Shaping a nanobody against a Spirochaetia Hpt domain-containing protein

A tyrosine at the end of a glycine-rich stretch of helix marked the site on our target, an Hpt domain-containing protein from Spirochaetia. With it came two leucines, a short strand and an acidic tail ending in tryptophan. All structures and outcomes here were computed rather than measured, and real binding may differ.

The target sequence was: MVPRALPSSSSMKVEISKDLEDLIPGYLDGIRKTVNDYKDFLSRDDWENLRVHGHRMKGSGGGYGFHFLTEKGKQIEDAAKEKDGDSIKAAITELDEYLGTLEIEFVDSEDW

The starting nanobody was: QVQLVESGGGVVQPGRSLRLSCAASGFTSGPSIMGWYRQAPGKQRELVASIFDGSDYIYYADSVKGRFTISRDNSKNTMYLQMNSLKPEDTAVYYCAKFILYSARNVNTVWGQGTQVTVSS

Numbering ran sequentially along each chain, with no antibody scheme. At the start, binder I33 in CDR1 and F52 in CDR2 lay against that tyrosine, target Y64, and against target L23. In CDR3, F99, L101 and V107 gathered around target L20, while R105 formed salt bridges with target E15 and E110. Each mutant was built on the best design so far.

In comparison to the starting design, the binder carrying L101F showed a predicted loss of affinity. The larger CDR3 side chain still met target L20 and Y64 and also reached G63, so the contacts did not explain the loss. Leucine stayed.

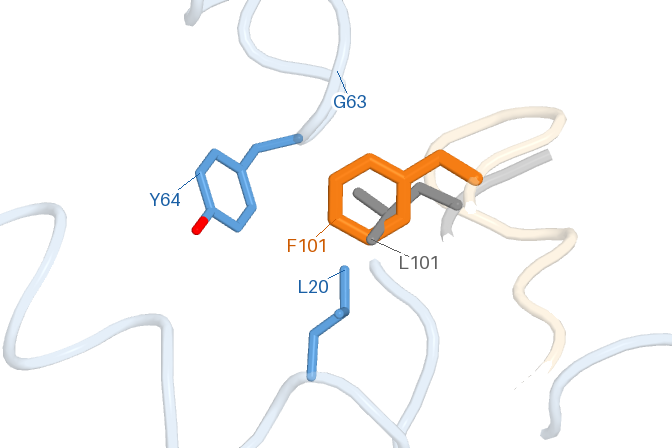
L101F, with the old side chain gray, the new one orange, and target L20, G63 and Y64 blue. Dashes in these pictures mark polar contacts in a single prediction; only those that persist from model to model count as bonds in the text.

The F52Y/Y59Q variant showed far better predicted binding and became the best design so far. In CDR2, residue 52 left target L23 and Y27 for S60 and G63, keeping Y64. Glutamine 59 preserved the contact with target G26 and added a hydrogen bond to the L23 backbone, as a flexible amide readily can. Either substitution could have driven the gain, which came despite binder D56 losing its salt bridge to target R56.

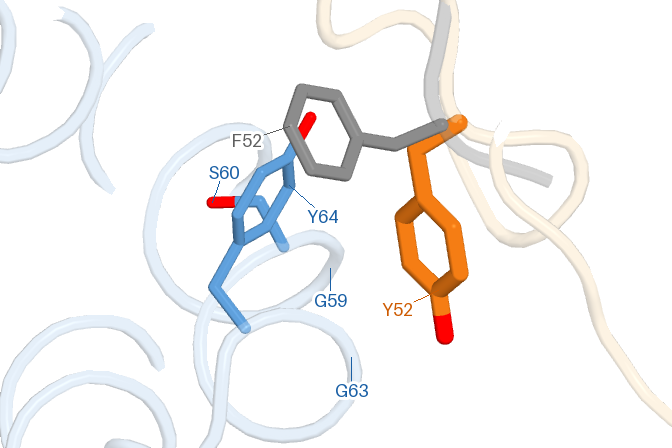
F52Y near target S60, G63 and Y64, with the old binder laid onto the new pose.

Against the target, the Y57L/Q59Y/T109A form was predicted to perform far worse than the best design so far. Binder Y57 had rested against target Y27, R56, S60 and Y64, while Q59 and T109 had hydrogen-bonded to target L23 and D19. The mutant could not be placed reliably, leaving its contacts unknown.

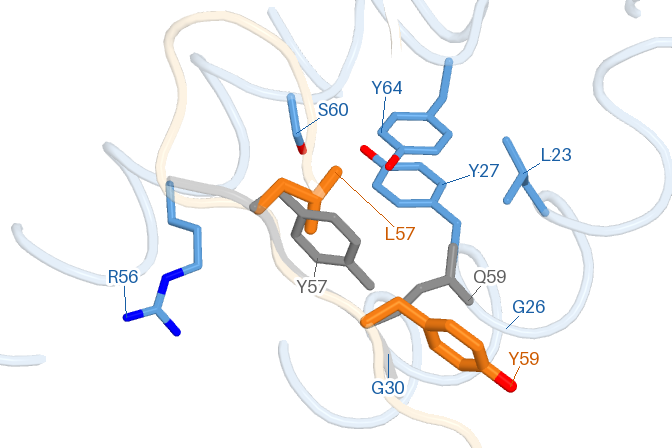
Y57L and Q59Y laid onto the earlier design's pose, near target L23, G26, Y27 and Y64.

Compared with the best design so far, the binder carrying Y102R showed a gain in predicted affinity, and the substitution was kept. This CDR3 tyrosine had lacked a steady partner, whereas arginine lay against target W112, plausibly because a positive group suits an aromatic ring on an acidic tail. Binder I100 and N106 also made new contacts with that tryptophan.

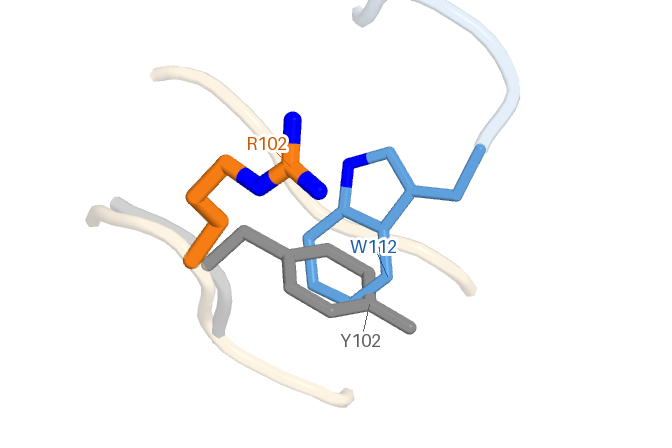
Y102R beside target W112.

The F99H variant showed essentially unchanged binding in the prediction and was not adopted. Phenylalanine had covered target D19, L20 and L23, while the smaller, more polar histidine reached only L20, apparently at little cost.

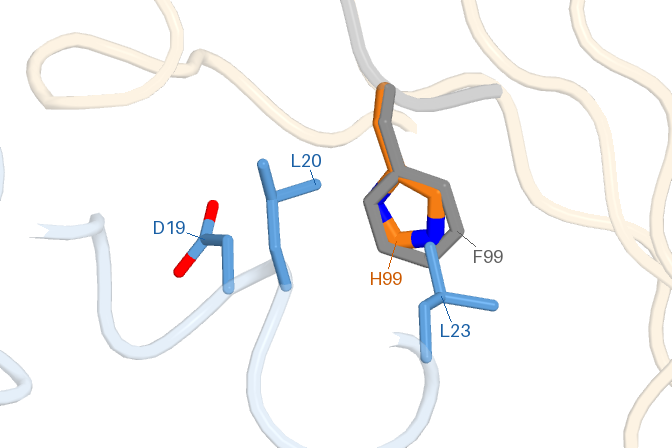
F99H beside target D19, L20 and L23.

The I100L/T109L form was expected to perform worse than the best design so far. In CDR3, residue 100 still touched target W112, but residue 109 exchanged its hydrogen bond to target D19 for a nonpolar contact, probably a poor trade beside a carboxylate. Binder N106 also lost hydrogen bonds to target E110 and W112.

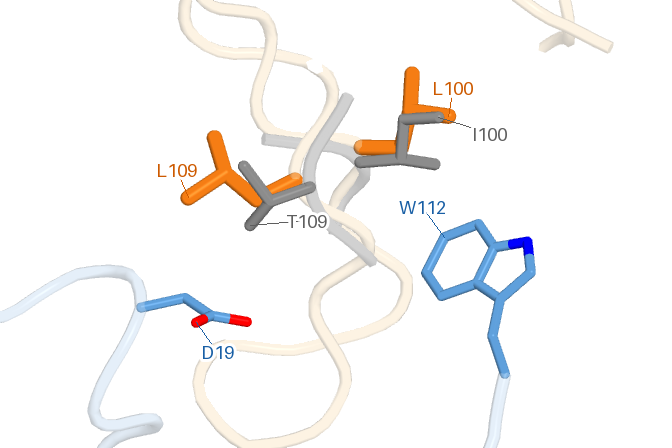
T109L and I100L with target D19 and W112.

Relative to the best design so far, the R102W/R105Y mutant showed a large loss of computed affinity. Tryptophan 102 found no steady partner, and both it and binder I100 were out of contact with target W112. Tyrosine 105 only grazed the target, without the salt bridge to E15. Removing two positive charges near an acidic surface was a likely cause.

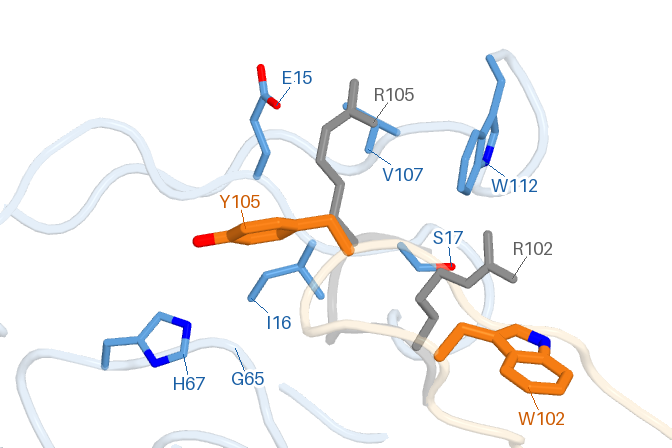
R105Y and R102W with target E15, S17, V107 and W112.

The Y57L/Q59R/N106D variant showed poorer predicted binding. Leucine 57 kept target Y27 and Y64 but lost S60, and arginine 59 gave up the hydrogen bond to the target's L23 backbone. Aspartate 106 retained the hydrogen bonds to the tail, yet brought a negative charge close to target E110. Any of these could have contributed.

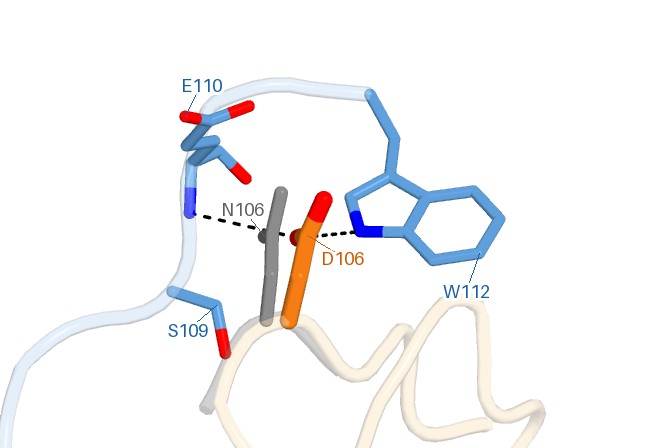
N106D beside target S109, E110 and W112.

The F99Y/L101Y/V107R form performed far worse in the prediction than the best design so far. Residue 99 kept its partners, but tyrosine 101 lost target L20. Valine 107 had nestled against target S17, D19 and L20, with a backbone hydrogen bond to S109, whereas arginine merely skimmed that area. The hydrophobic cover over target L20 seemed to have loosened.

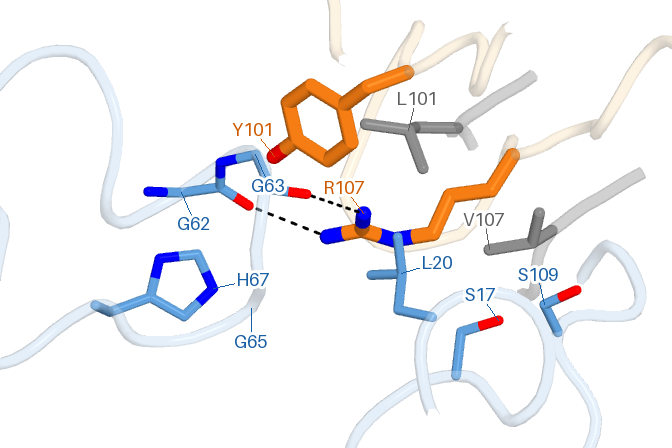
V107R and L101Y with target S17, L20, G63 and S109.

In comparison to the best design so far, the binder carrying I33A showed a large predicted loss of affinity. Isoleucine had spanned target L23 and Y64, and alanine hardly reached either. As a lone substitution, this suggested that nonpolar bulk mattered at this CDR1 position.

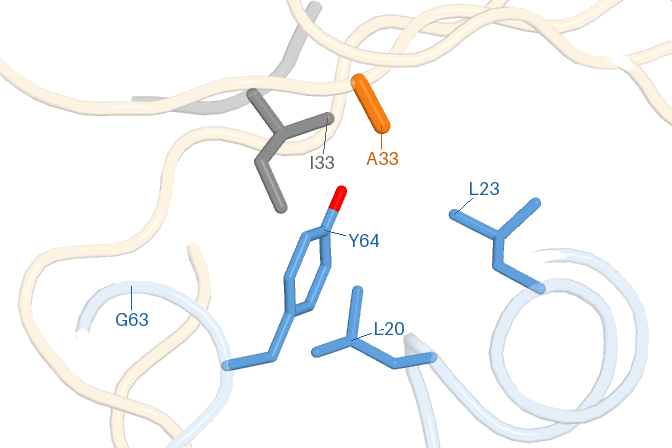
I33A with target L20, L23, G63 and Y64.

The S55I/F99Y/N106L variant showed far poorer modelled binding. Residue 55 in CDR2 moved from target G59 to Y27 and G30, and binder Y52 left target S60 and G63, suggesting a displaced loop. Tyrosine 99 lost target D19, while leucine 106 touched target W112 without asparagine's hydrogen bonds. No single substitution could be blamed.

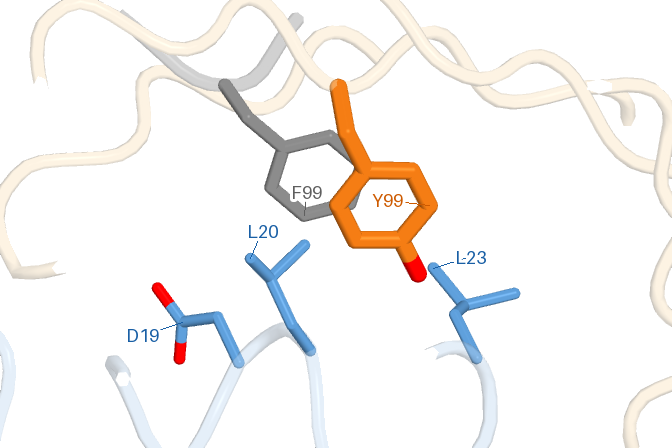
F99Y beside target D19, L20 and L23.

Against the target, the Y52F form was predicted to perform far worse than the best design so far. Both rings met target S60, G63 and Y64, but binder Y57 lost target Y64, and binder L101 lost target L20 and G63. The hydroxyl apparently mattered, perhaps for how the loops settled, although the residue's own contacts did not show why.

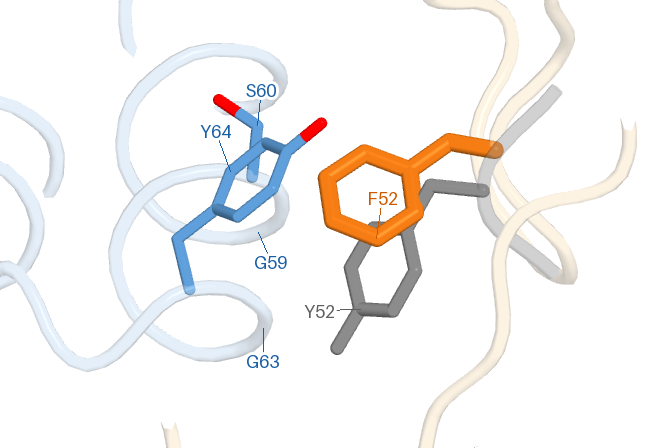
Y52F with target G59, S60, G63 and Y64.

Compared with the best design so far, the binder carrying Y52T/A104Q/N106L showed a predicted gain in affinity, and all three substitutions were carried forward. Threonine 52, smaller but still bearing a hydroxyl, touched only target Y64. In CDR3, glutamine 104 kept alanine's backbone pairing with target S17, lay against I16 and G65, and added hydrogen bonds to the backbone of Y64 and G65. Leucine 106 traded hydrogen bonds for packing along target E110, D111 and W112. The credit belonged to the combination.

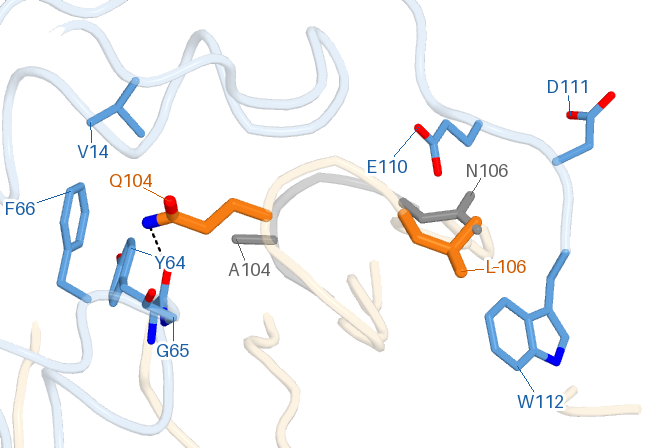
A104Q and N106L with target Y64, G65, E110, D111 and W112.

The Q59Y/Q104A variant showed far poorer predicted binding. Both positions kept their packing partners, but residue 59 lost hydrogen bonds to target L23 and Y64, and residue 104 lost those to the target backbone at Y64 and G65. Packing alone seemed unable to replace the two amides.

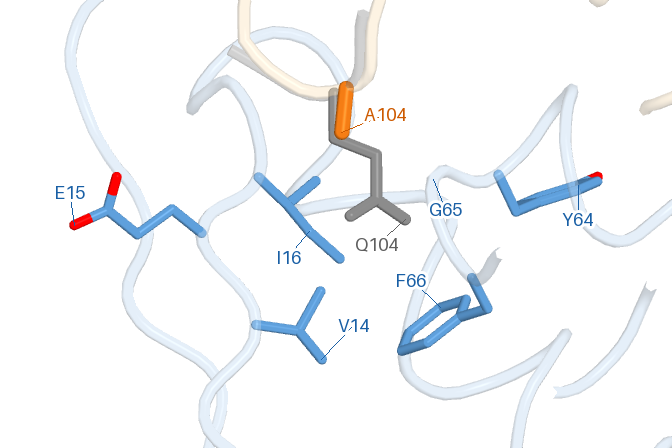
Q104A near target I16, Y64 and G65.

The F99Y/R105Y/L106I form was computed to perform far worse than the best design so far. Residue 99 held its contacts, but tyrosine 105 merely leaned on target E15, losing the salt bridges to E15 and E110 and the backbone hydrogen bonds to the tail. Isoleucine 106 retained only target W112. A weaker hold on the tail was a plausible explanation.

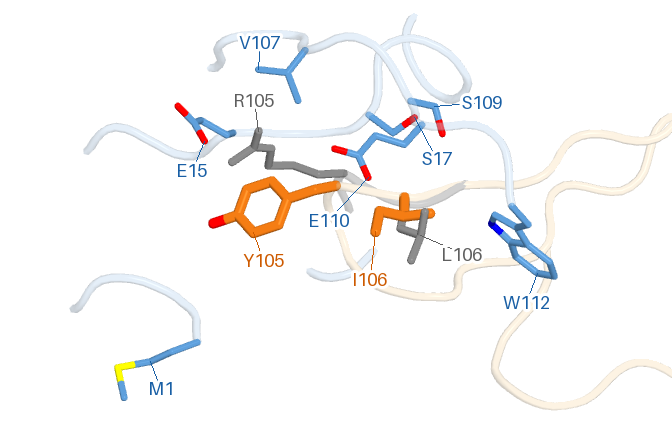
R105Y and L106I with target E15, S109, E110 and W112.

Relative to the best design so far, the Y57R/L101R mutant showed a large loss of predicted affinity. Arginine 57 stayed on target Y27 and swapped a hydrogen bond to G26 for bonds to G30 and T34. Arginine 101 bonded to the target backbone at G62 and G63 but abandoned L20 and Y64. The new polar contacts apparently did not repay the lost nonpolar ones.

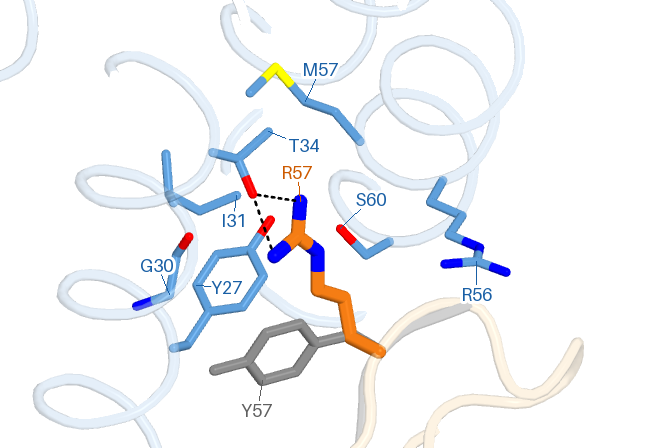
Y57R among target Y27, G30, T34 and S60.

The F99H/L101Y/R105G variant showed far poorer computed binding. Histidine 99 again reached only target L20, tyrosine 101 left target L20 and Y64 for G65 and H67, and glycine 105 could form no salt bridges. Since F99H alone had been neutral in an earlier design, the other two substitutions were the likelier causes.

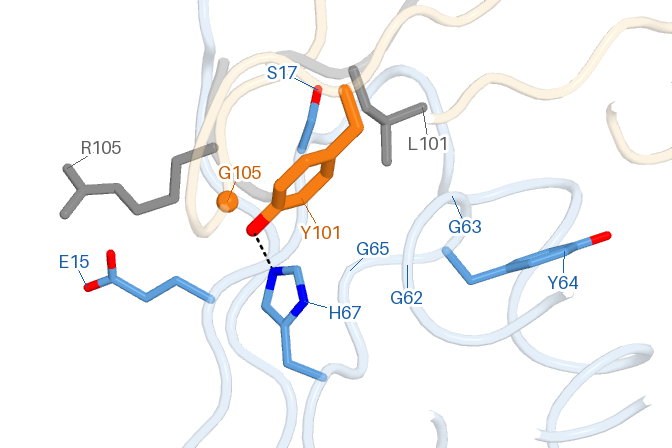
R105G and L101Y with target E15, Y64, G65 and H67.

Against the target, the I33P form was expected to perform worse than the best design so far. Proline kept target Y64 but touched G63 in place of L23. As with alanine, a shorter reach toward that leucine may have been the cost.

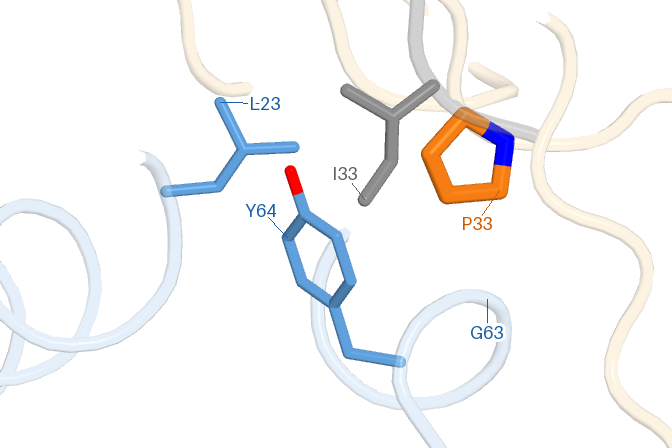
I33P beside target L23, G63 and Y64.

In comparison to the best design so far, the binder carrying Q59Y showed a large predicted loss of affinity. Tyrosine still lay on target G26 but made neither of glutamine's hydrogen bonds, to the L23 backbone and to Y64. This mutant isolated position 59 and suggested that the amide's link between two target helices was valuable.

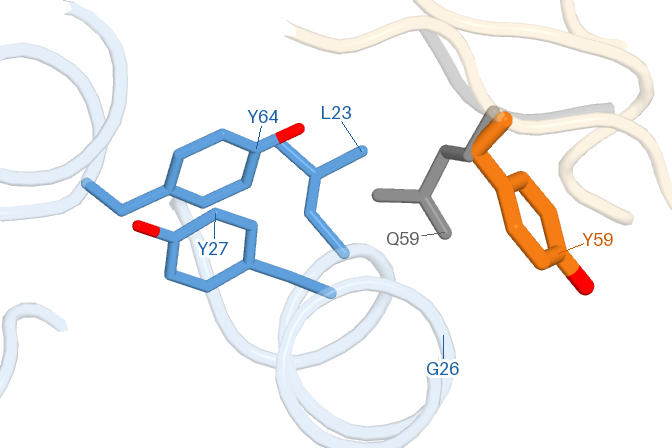
Q59Y with target L23, G26, Y27 and Y64.

The best design overall therefore carried F52T/Y59Q/Y102R/A104Q/N106L and was predicted to bind far better than the start, with a confidently modelled interface.

Its sequence was: QVQLVESGGGVVQPGRSLRLSCAASGFTSGPSIMGWYRQAPGKQRELVASITDGSDYIQYADSVKGRFTISRDNSKNTMYLQMNSLKPEDTAVYYCAKFILRSQRLVNTVWGQGTQVTVSS

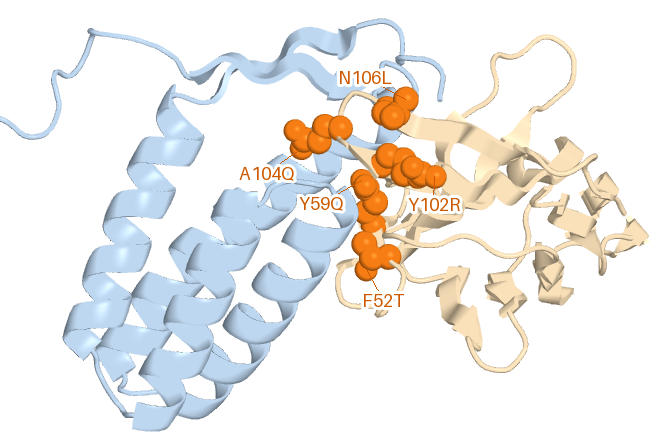
The final complex, with the target pale blue, the binder pale orange and side chains that differ from the start as orange spheres.

So what did this target want from a binder? Over target L20, L23 and Y64, the predictions favored aliphatic side chains: isoleucine at binder position 33, leucine at 101 and probably valine at 107. Position 99 accepted histidine as well as phenylalanine. Around that core they favored amides reaching the target backbone, clearly glutamine at 59 and, with less direct evidence, at 104. Position 52 did well with tyrosine, or with threonine in combination. Toward target E15 and the acidic tail, they favored arginine at binder 102 and probably 105, with leucine accepted at 106.

The predictions argued against shrinking binder residue 33, against phenylalanine at 52 and tyrosine at 59, and against aromatic or positively charged side chains at 101. Mutants that removed binder R105, replaced Y57 or T109, or put an acid at 106 also fared worse, though always alongside other substitutions. The favored binder combined a snug nonpolar center, hydrogen bonds to the target backbone and positive charge facing the tail.